The target is TcpC, a conjugative transposon protein from Robinsoniella sp. RHS, possibly just one domain of it. The site is mostly beta strand, with exposed aromatic and aliphatic side chains, bordered by loops and the target's N-terminal stretch. The binder is a 63-residue miniprotein with two helices. Nobody has measured binding here: every structure and outcome is a computer prediction.

Target sequence: MEYALKADQPDASTMVTDETSSKEIYSFLETFFKFMATGTTEELRYYTKSEVESLKGIYEFIRLDNVAIYQEKEGYQVFTDVWMQDVSTKAEILMQTSVTLVREQDRYVVSEINYGNGGIK

Starting binder: SEILRKAEKIFEIFEKALEKLAKEAEAGADPEVVERKFRLIINQFEHNMRWLREEFEEELRRQ

Folding the sequences together gives this model.
């Protein structure tokens, strides 16, 4: 059984502090996780190159915490705590997540995501 | 320490989620949905703890 591993920690000097880029990336990630929570797998494919299965409305996206964005050669590496809530039980779910983003033309696309559900068969 | 506090939070989230899921199952929820939620809760706990362990080990290497 293979577990998803945390990505290598980026160099602090590559941290994105530009307000415009940070707001764009934050907004994109909110949209992405909202679709991951309540959208369809087909809708997610517009935003991701990786295989991500929808949570099919069992969970609702609540917020992102501790967003840290790092510049890479071909995009961004983002670390964040993603909070979801079970729609029926109201149980909170924390997803410690890393996301690799690339910029394609005029939009962001997720090229890799690691949040713990990808390592189970 | 900060790592211990994070571990305590991760355990709290895990315990509360399982308690609420157990109550939902006792109330007659669809077994396939219960199974999917159970797997997600377990997998997320293991993932969060593994990442915390890696963070701790990385801090030790920097000393």
């Amino acid at each position: 059984m293979e577990y998803a591993l945390k990505a290598d920690q980026p160099d602090a000097s590559t941290m994105v502090t530009d307000e415009t880029s940070s707001k764009e990336i934050y907004s994109f990630l909110e949209t992405f996780f909202k679709f991951m929570a309540t959208g369809t797998t087909e809708e997610l494919r517009y935003y991701t190159k990786s295989e991500v299965e929808s949570l099919k409305g069992i969970y609702e996206f609540i917020r992102l915490d501790n967003v840290a964005i790092y510049q890479e050669k071909e995009g961004y590496q983002v670390f964040t705590d993603v909070w979801m809530q079970d729609v029926s039980t109201k149980a909170e779910i924390l997803m410690q997540t890393s996301v690799t983003l690339v910029r394609e033309q005029d939009r962001y696309v997720v090229s890799e995501i690691n949040y713990g559900n990808g390592g189970i068969k | 320490s900060e790592i211990l506090r994070k571990a305590e939070k991760i355990f709290e989230i895990f315990e509360k989620a399982l308690e609420k899921l157990a109550k939902e199952a006792e109330a007659g929820a669809d077994p396939e949905v219960v199974e999917r939620k159970f797997r997600l809760i377990i997998n997320q706990f293991e993932h969060n703890m593994r990442w915390l362990r890696e963070e701790f080990e990385e801090e030790l290497r920097r000393q």

## Mutant 1: Glu24Gly

Binder Glu24, on helix 1, rests against target Thr89, close to the like-charged Asp86. The predicted result of Glu24Gly is a large loss relative to the starting design. The model can no longer place the binder reliably. Glycine removes the Thr89 contact and tends to destabilize helices, which may outweigh any relief from charge repulsion.

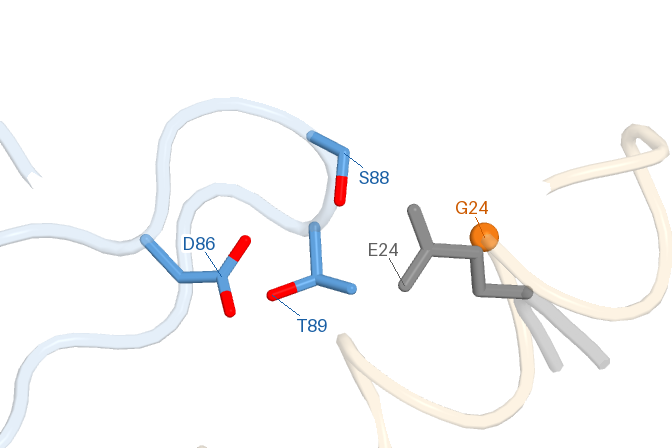
Glu24Gly near target Asp86, Ser88 and Thr89, with the old side chain gray, the new one orange and target residues blue. In every panel, a dashed line is a polar contact in that particular model; the text counts only contacts that most of the models share.

## Mutant 2: Ala27Gly, Val33Ile, Gln44Leu

Binder Ala27 and Val33 have no lasting target contact, while Gln44, on helix 2, touches target Met95 and hydrogen-bonds to the Tyr115 backbone. This mutant is predicted to bind better, and all three mutations are carried forward.

Leu44 trades the hydrogen bond for nonpolar contact with target Ile93, Met95 and Tyr115, and binder Lys6 gains a salt bridge to Asp81 and a hydrogen bond to Gln96. Leucine plausibly suits that greasy patch, though its contribution isn't isolated.

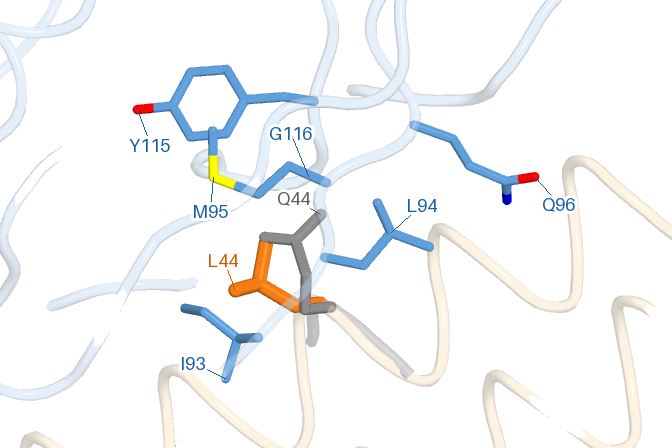
Gln44Leu beside target Ile93, Met95 and Tyr115.

## Mutant 3: Lys6Asn, Leu44Phe, Arg50Asn

Binder Lys6 bonds to target Asp81 and Gln96, Leu44 sits on the greasy patch, and Arg50 leans on Tyr3. What these mutations do, in the model, is sharply reduce binding.

Asn6 loses its partners, Asn50 keeps Tyr3, and Phe44 additionally reaches Tyr59 and Ile120. Binder Asn48 also loses hydrogen bonds to target Gln96. The bulkier ring may disturb the fit, but any of the three could be responsible.

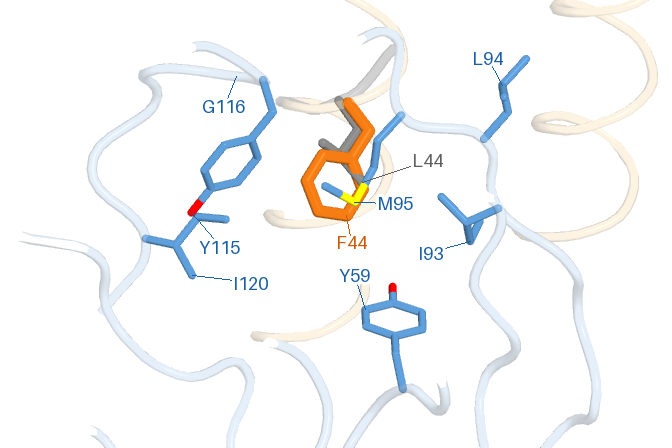
Leu44Phe among target Tyr59, Ile93, Met95, Tyr115 and Ile120.

## Mutant 4: Glu24Ala, Trp51Phe, Glu54Gly

Binder Glu24 touches target Thr89. On helix 2, Trp51 spans target Ala4, Lys6, Phe79 and Gln96 through Ser98, and Glu54 hydrogen-bonds to the target's Lys6 backbone. Introducing these mutations lowers predicted affinity.

Ala24 only grazes Thr89, Phe51 retains just Gln96, and Gly54 contacts nothing. All three side chains shrink, so lost coverage is a reasonable explanation.

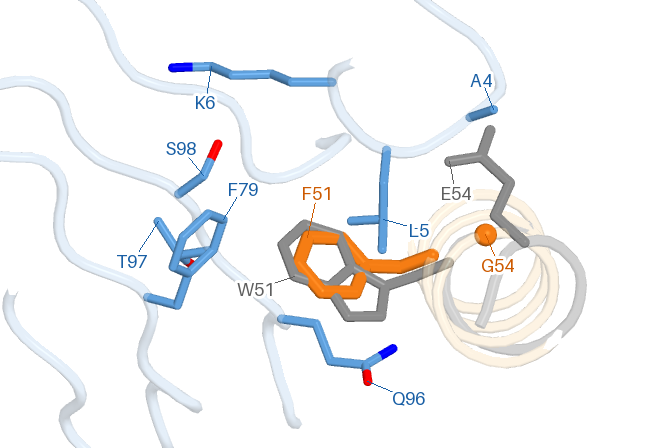
Trp51Phe and Glu54Gly facing target Ala4, Lys6, Phe79 and Gln96 through Ser98.

## Mutant 5: Glu46Val

Binder Glu46, on helix 2, makes no regular contact with the target. With valine there, the mutant is expected to match the best design so far, and it isn't kept. Val46 picks up target Tyr3, while binder Lys6 loses its salt bridge and Ile10 and Phe14 lose nonpolar contacts. These changes may cancel, or each may matter little.

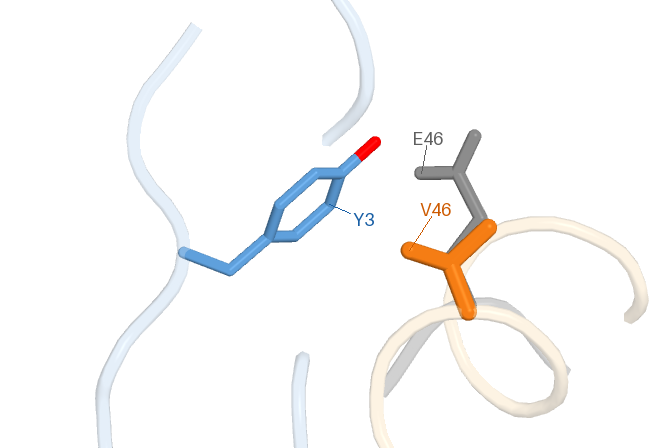
Glu46Val next to target Tyr3.

## Mutant 6: His47Lys

Binder His47, midway along helix 2, hydrogen-bonds to the target's Gln96 backbone and lies against Tyr115 and Gly116. With His47Lys, the binder's modelled hold loosens greatly.

Lys47 keeps those contacts and adds a backbone hydrogen bond to Asn114, although binder Lys6 loses Asp81 and Gln96. The local contacts don't explain the drop. Perhaps a compact ring fits here better than a flexible, charged chain.

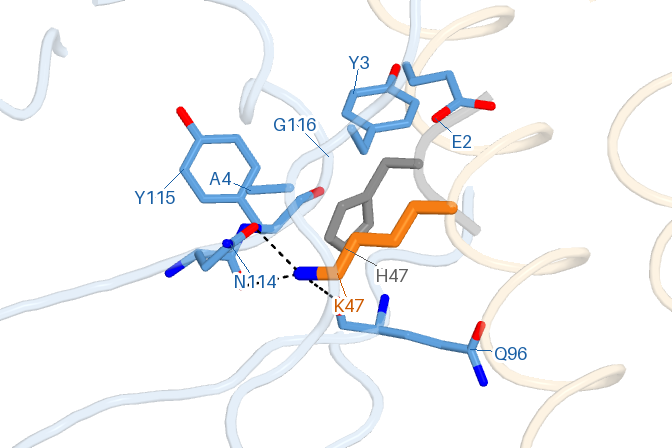
His47Lys near target Gln96, Asn114, Tyr115 and Gly116.

## Mutant 7: Lys6Arg, Lys9Arg, Glu58Lys

Binder Lys6 pairs with target Asp81 and Gln96, Lys9 lies on Trp83, and Glu58 brushes the target's Lys6. The predicted result is parity with the best design so far, which stays.

Arg6 reproduces lysine's bonds, as you might expect from another long cation. Arg9 only skims Trp83, and Lys58 has faint contact with Ala7 and Asp8.

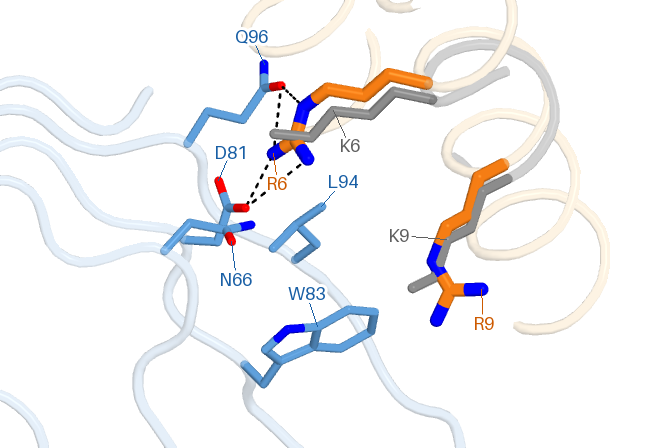
Lys6Arg and Lys9Arg near target Asp81, Trp83 and Gln96.

## Mutant 8: Glu54Leu

Binder Glu54 hydrogen-bonds to the backbone of target Lys6. The leucine mutant is computed to bind no differently and is set aside. Leu54 rests against that same lysine, suggesting that nonpolar contact can stand in for the hydrogen bond at this edge.

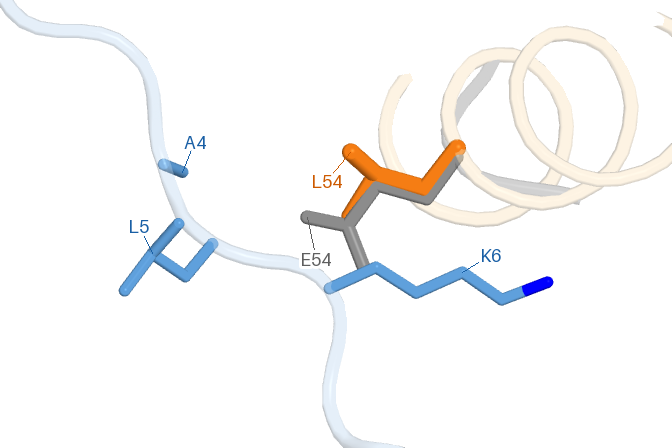
Glu54Leu beside target Ala4, Leu5 and Lys6.

## Mutant 9: Glu24Arg, His47Tyr, Leu52Met

Binder Glu24 sits by target Asp86 and Thr89, His47 bonds to the Gln96 backbone, and Leu52 also touches Gln96. Together, the mutations cut predicted binding drastically.

No trustworthy arrangement emerges, so there are no new contacts to read. Arginine might seem a natural partner for Asp86, but positions 24 and 47 have each already proved sensitive alone.

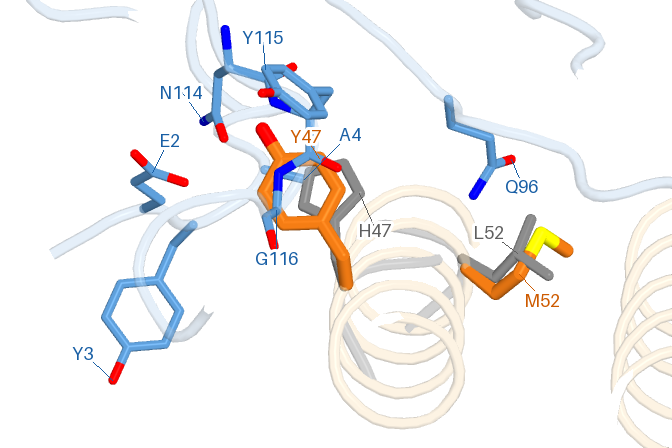
His47Tyr and Leu52Met overlaid on the earlier design's pose, near target Gln96, Tyr115 and Gly116.

## Mutant 10: Glu24Asp, His47Tyr, Arg50Gln

Binder Glu24 contacts target Thr89, His47 meets Gln96, Tyr115 and Gly116, and Arg50 contacts Tyr3. Introducing this set greatly decreases predicted affinity.

Asp24 keeps Thr89 and adds a hydrogen bond to Ser88. However, Tyr47 lacks the Gln96 backbone bond, Gln50 leaves Tyr3, and binder Lys6 loses its partners. Tyrosine may be too long for histidine's niche, though it isn't tested alone.

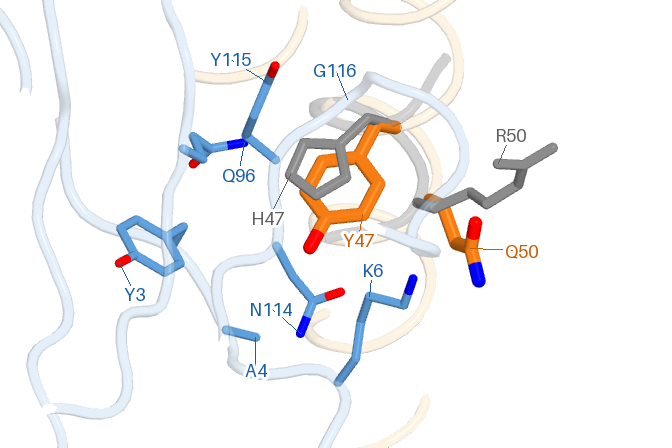
His47Tyr and Arg50Gln near target Tyr3, Gln96, Tyr115 and Gly116.

## Mutant 11: Arg39Lys, Glu54His, Glu58Ile

On helix 2, Arg39 has no steady partner, Glu54 bonds to the target's Lys6 backbone, and Glu58 just brushes that residue. This mutant is expected to tie with the best design so far and isn't adopted.

His54 settles against target Leu5, while Lys39 and Ile58 make no lasting contact. Positions 54 and 58 again look tolerant, probably because they are peripheral.

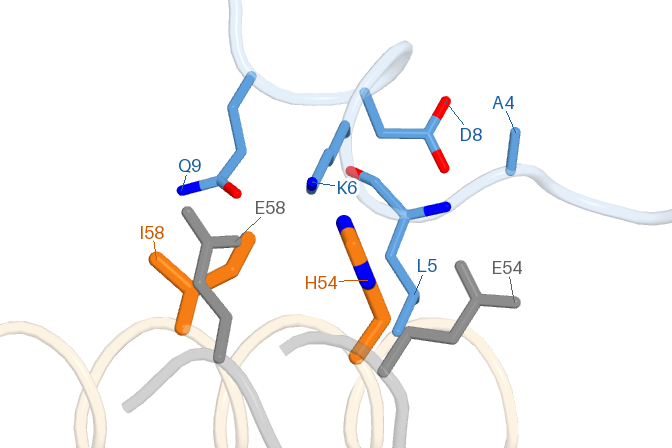
Glu54His and Glu58Ile near target Leu5, Lys6, Asp8 and Gln9.

## Mutant 12: Ile13Phe, His47Tyr, Glu55Trp

Binder Ile13, on helix 1, touches target Trp83, His47 bonds to the Gln96 backbone, and Glu55 lightly contacts the target's Lys6. With these mutations, the predicted hold becomes much looser.

The model finds no dependable docking. Every replacement is a larger aromatic, so crowding is plausible, and Tyr47 is again among the suspects.

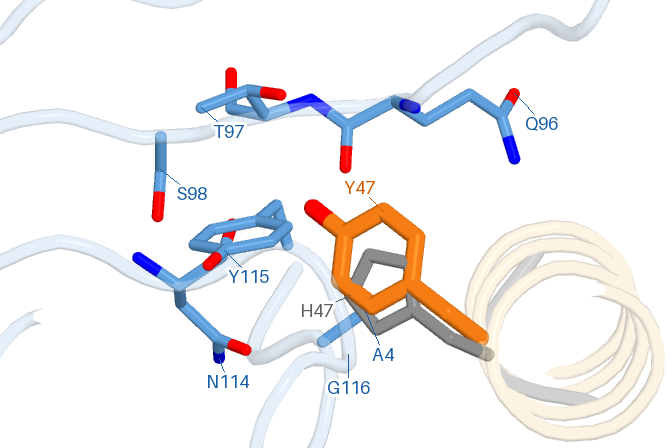
His47Tyr superimposed on the earlier design's pose, near target Gln96, Asn114, Tyr115 and Gly116.

## Mutant 13: Lys9Leu

Binder Lys9, on helix 1, lies against target Trp83. The predicted result of Lys9Leu is a gain, making this the best design so far.

Leu9 keeps the Trp83 contact, and binder Ile13 now reaches Leu94, while Ile10 and Phe14 lose contacts. Leucine likely suits the indole ring because it offers nonpolar surface without bringing a charge along.

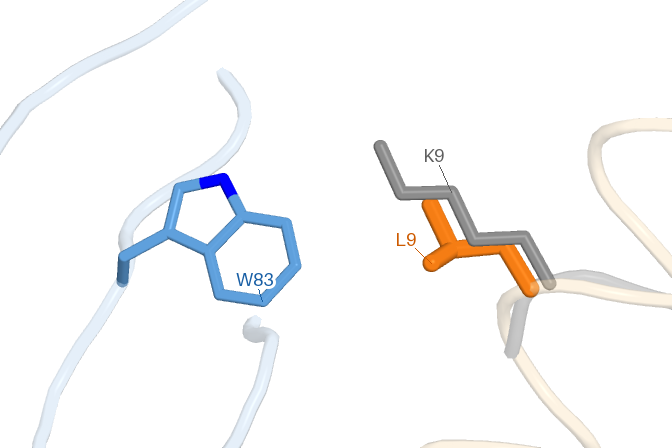
Lys9Leu against target Trp83.

## Mutant 14: Ile13Val, Ala29Gly, Asn48Asp

Binder Ile13 touches target Trp83 and Leu94, and Ala29 sits in the connecting loop with no target contact. Asn48, on helix 2, hydrogen-bonds to the backbone of Leu94 and Gln96. This mutant is predicted to bind far worse.

The binder shifts position, and none of the new residues holds a target contact. Asp48 is my main suspect, since its carboxylate cannot donate hydrogen bonds to a strand as asparagine's amide can.

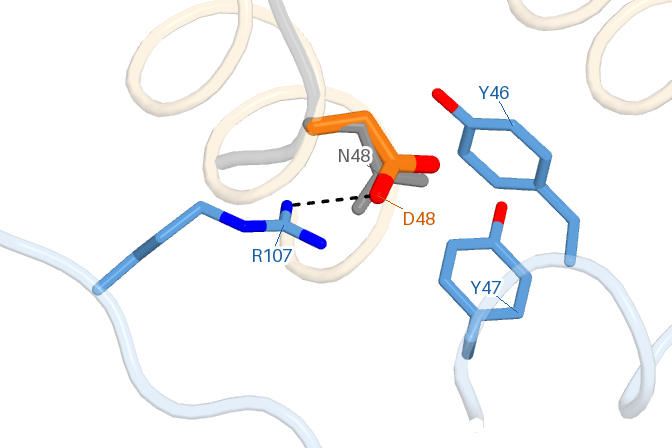
Asn48Asp with the old binder laid onto the new pose, near target Tyr46, Tyr47 and Arg107.

## Mutant 15: Leu9Tyr, Ile13Leu, Lys37Leu

Binder Leu9 and Ile13 share target Trp83, while Lys37, on helix 2, touches Ile58 and forms a salt bridge with Asp86. In the model, these mutations severely reduce binding.

No reliable complex results. Leucine cannot make the salt bridge, and the other changes may spoil the fit around Trp83, but the effects can't be separated.

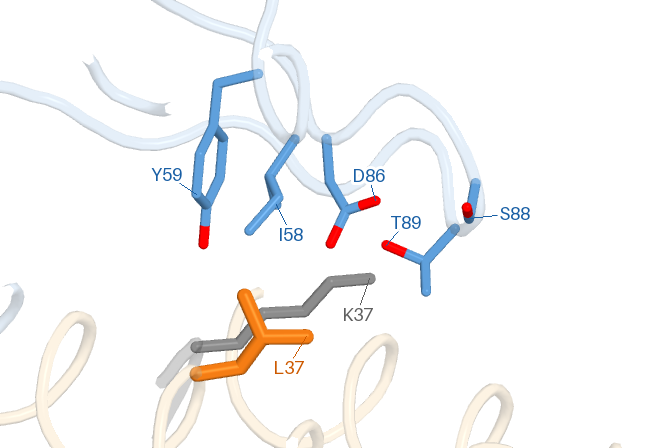
Lys37Leu placed on the earlier design's pose, near target Ile58, Tyr59 and Asp86.

## Mutant 16: Glu24His

Binder Glu24 still rests on target Thr89 near Asp86. Introducing histidine decreases predicted affinity.

His24 touches Ser88 and Thr89, while farther away binder His47 loses Asn114 and Trp51 loses Phe79. Removing the like charge again fails to help, and the local contacts don't say why glutamate is preferred.

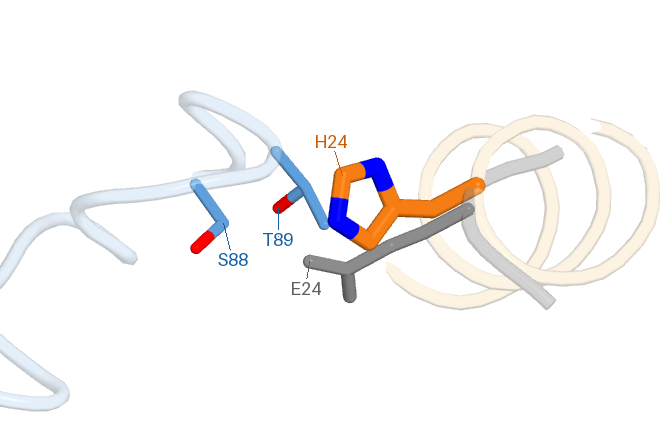
Glu24His beside target Ser88 and Thr89.

## Mutant 17: Glu12Arg, Ile13Val, Glu55Asp

Binder Glu12 has no regular target contact, Ile13 touches Trp83 and Leu94, and Glu55 grazes the target's Lys6. This mutant is expected to outperform the best design so far, and all three mutations are kept.

Arg12 stays out of contact, Val13 touches Trp83 and Ile93, and Asp55 forms a salt bridge with target Lys6. That bridge is an attractive explanation, but it isn't isolated. Val13 is evidently acceptable here, which strengthens the suspicion of Asp48 in mutant 14.

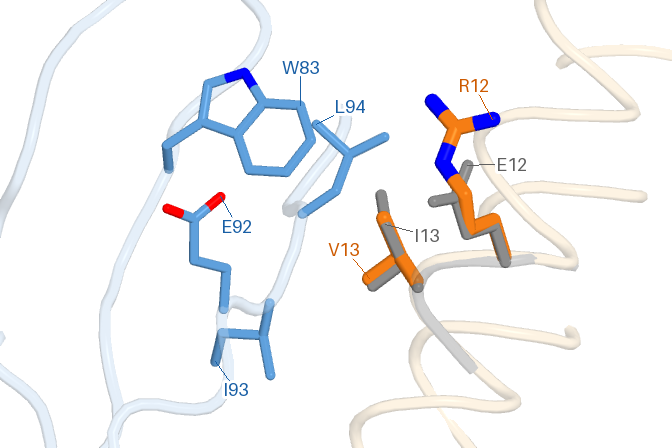
Ile13Val and Glu12Arg near target Trp83, Ile93 and Leu94.

## Mutant 18: Lys37Trp, Ile41Leu, His47Thr

Binder Lys37 pairs with target Asp86, Ile41 skims Tyr59, and His47 meets Gln96 and Asn114 through Gly116. With these mutations, the modelled hold weakens drastically.

The binder's placement becomes too uncertain to interpret. Losing both the salt bridge and the histidine ring is a plausible cause.

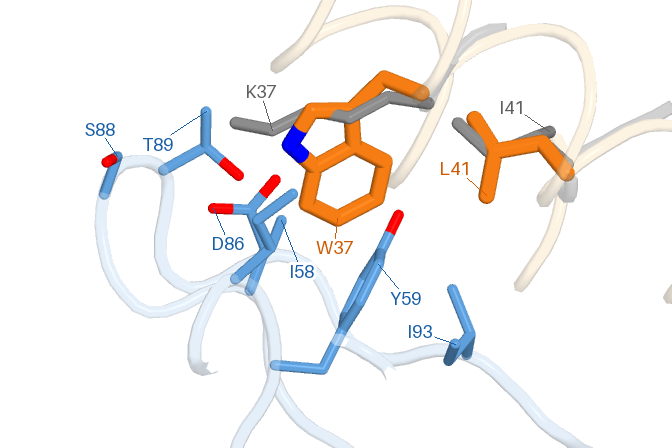
Lys37Trp and Ile41Leu mapped onto the earlier design's pose, near target Ile58, Tyr59 and Asp86.

## The design and the target's preferences

The best design overall is mutant 17, carrying Lys9Leu, Glu12Arg, Ile13Val, Ala27Gly, Val33Ile, Gln44Leu and Glu55Asp. It is predicted to bind far better than the starting design, with a confidently modelled interface.

Final binder: SEILRKAELIFRVFEKALEKLAKEAEGGADPEIVERKFRLIINLFEHNMRWLREDFEEELRRQ

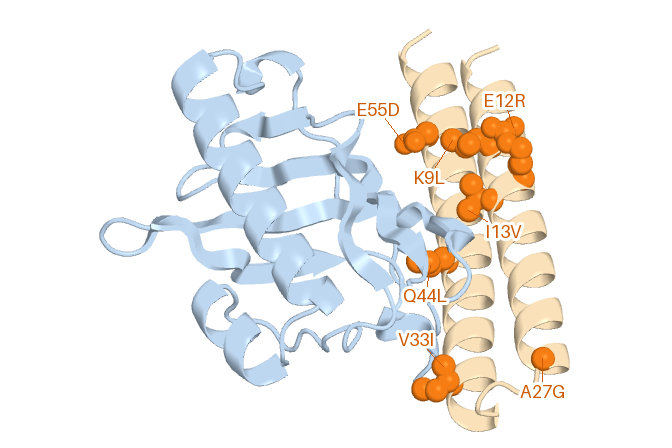
The final complex, with the target pale blue, the binder pale orange and side chains that differ from the start shown as orange spheres.

The predictions favor modest aliphatic side chains on the target's nonpolar patches: binder Leu9 and Val13 against Trp83, and Leu44 against Ile93 and Met95. Of these, only Leu9 is supported by a single mutation. On helix 2, they favor His47 and Asn48 hydrogen-bonding to the strand backbone around target Gln96, with Trp51 covering the surface alongside.

The favored charges are a long cation at binder position 6 for target Asp81, Lys37 for Asp86, and Asp55 for the target's Lys6, although none is tested alone. Binder positions 46, 54 and 58 appear more forgiving.

The models argue against replacing binder His47 or Glu24, despite the latter's acidic neighbor on the target. More tentatively, avoid an acid at position 48, a smaller ring at 51, a nonpolar residue at 37, and bulky aromatics at 9, 13 or 44.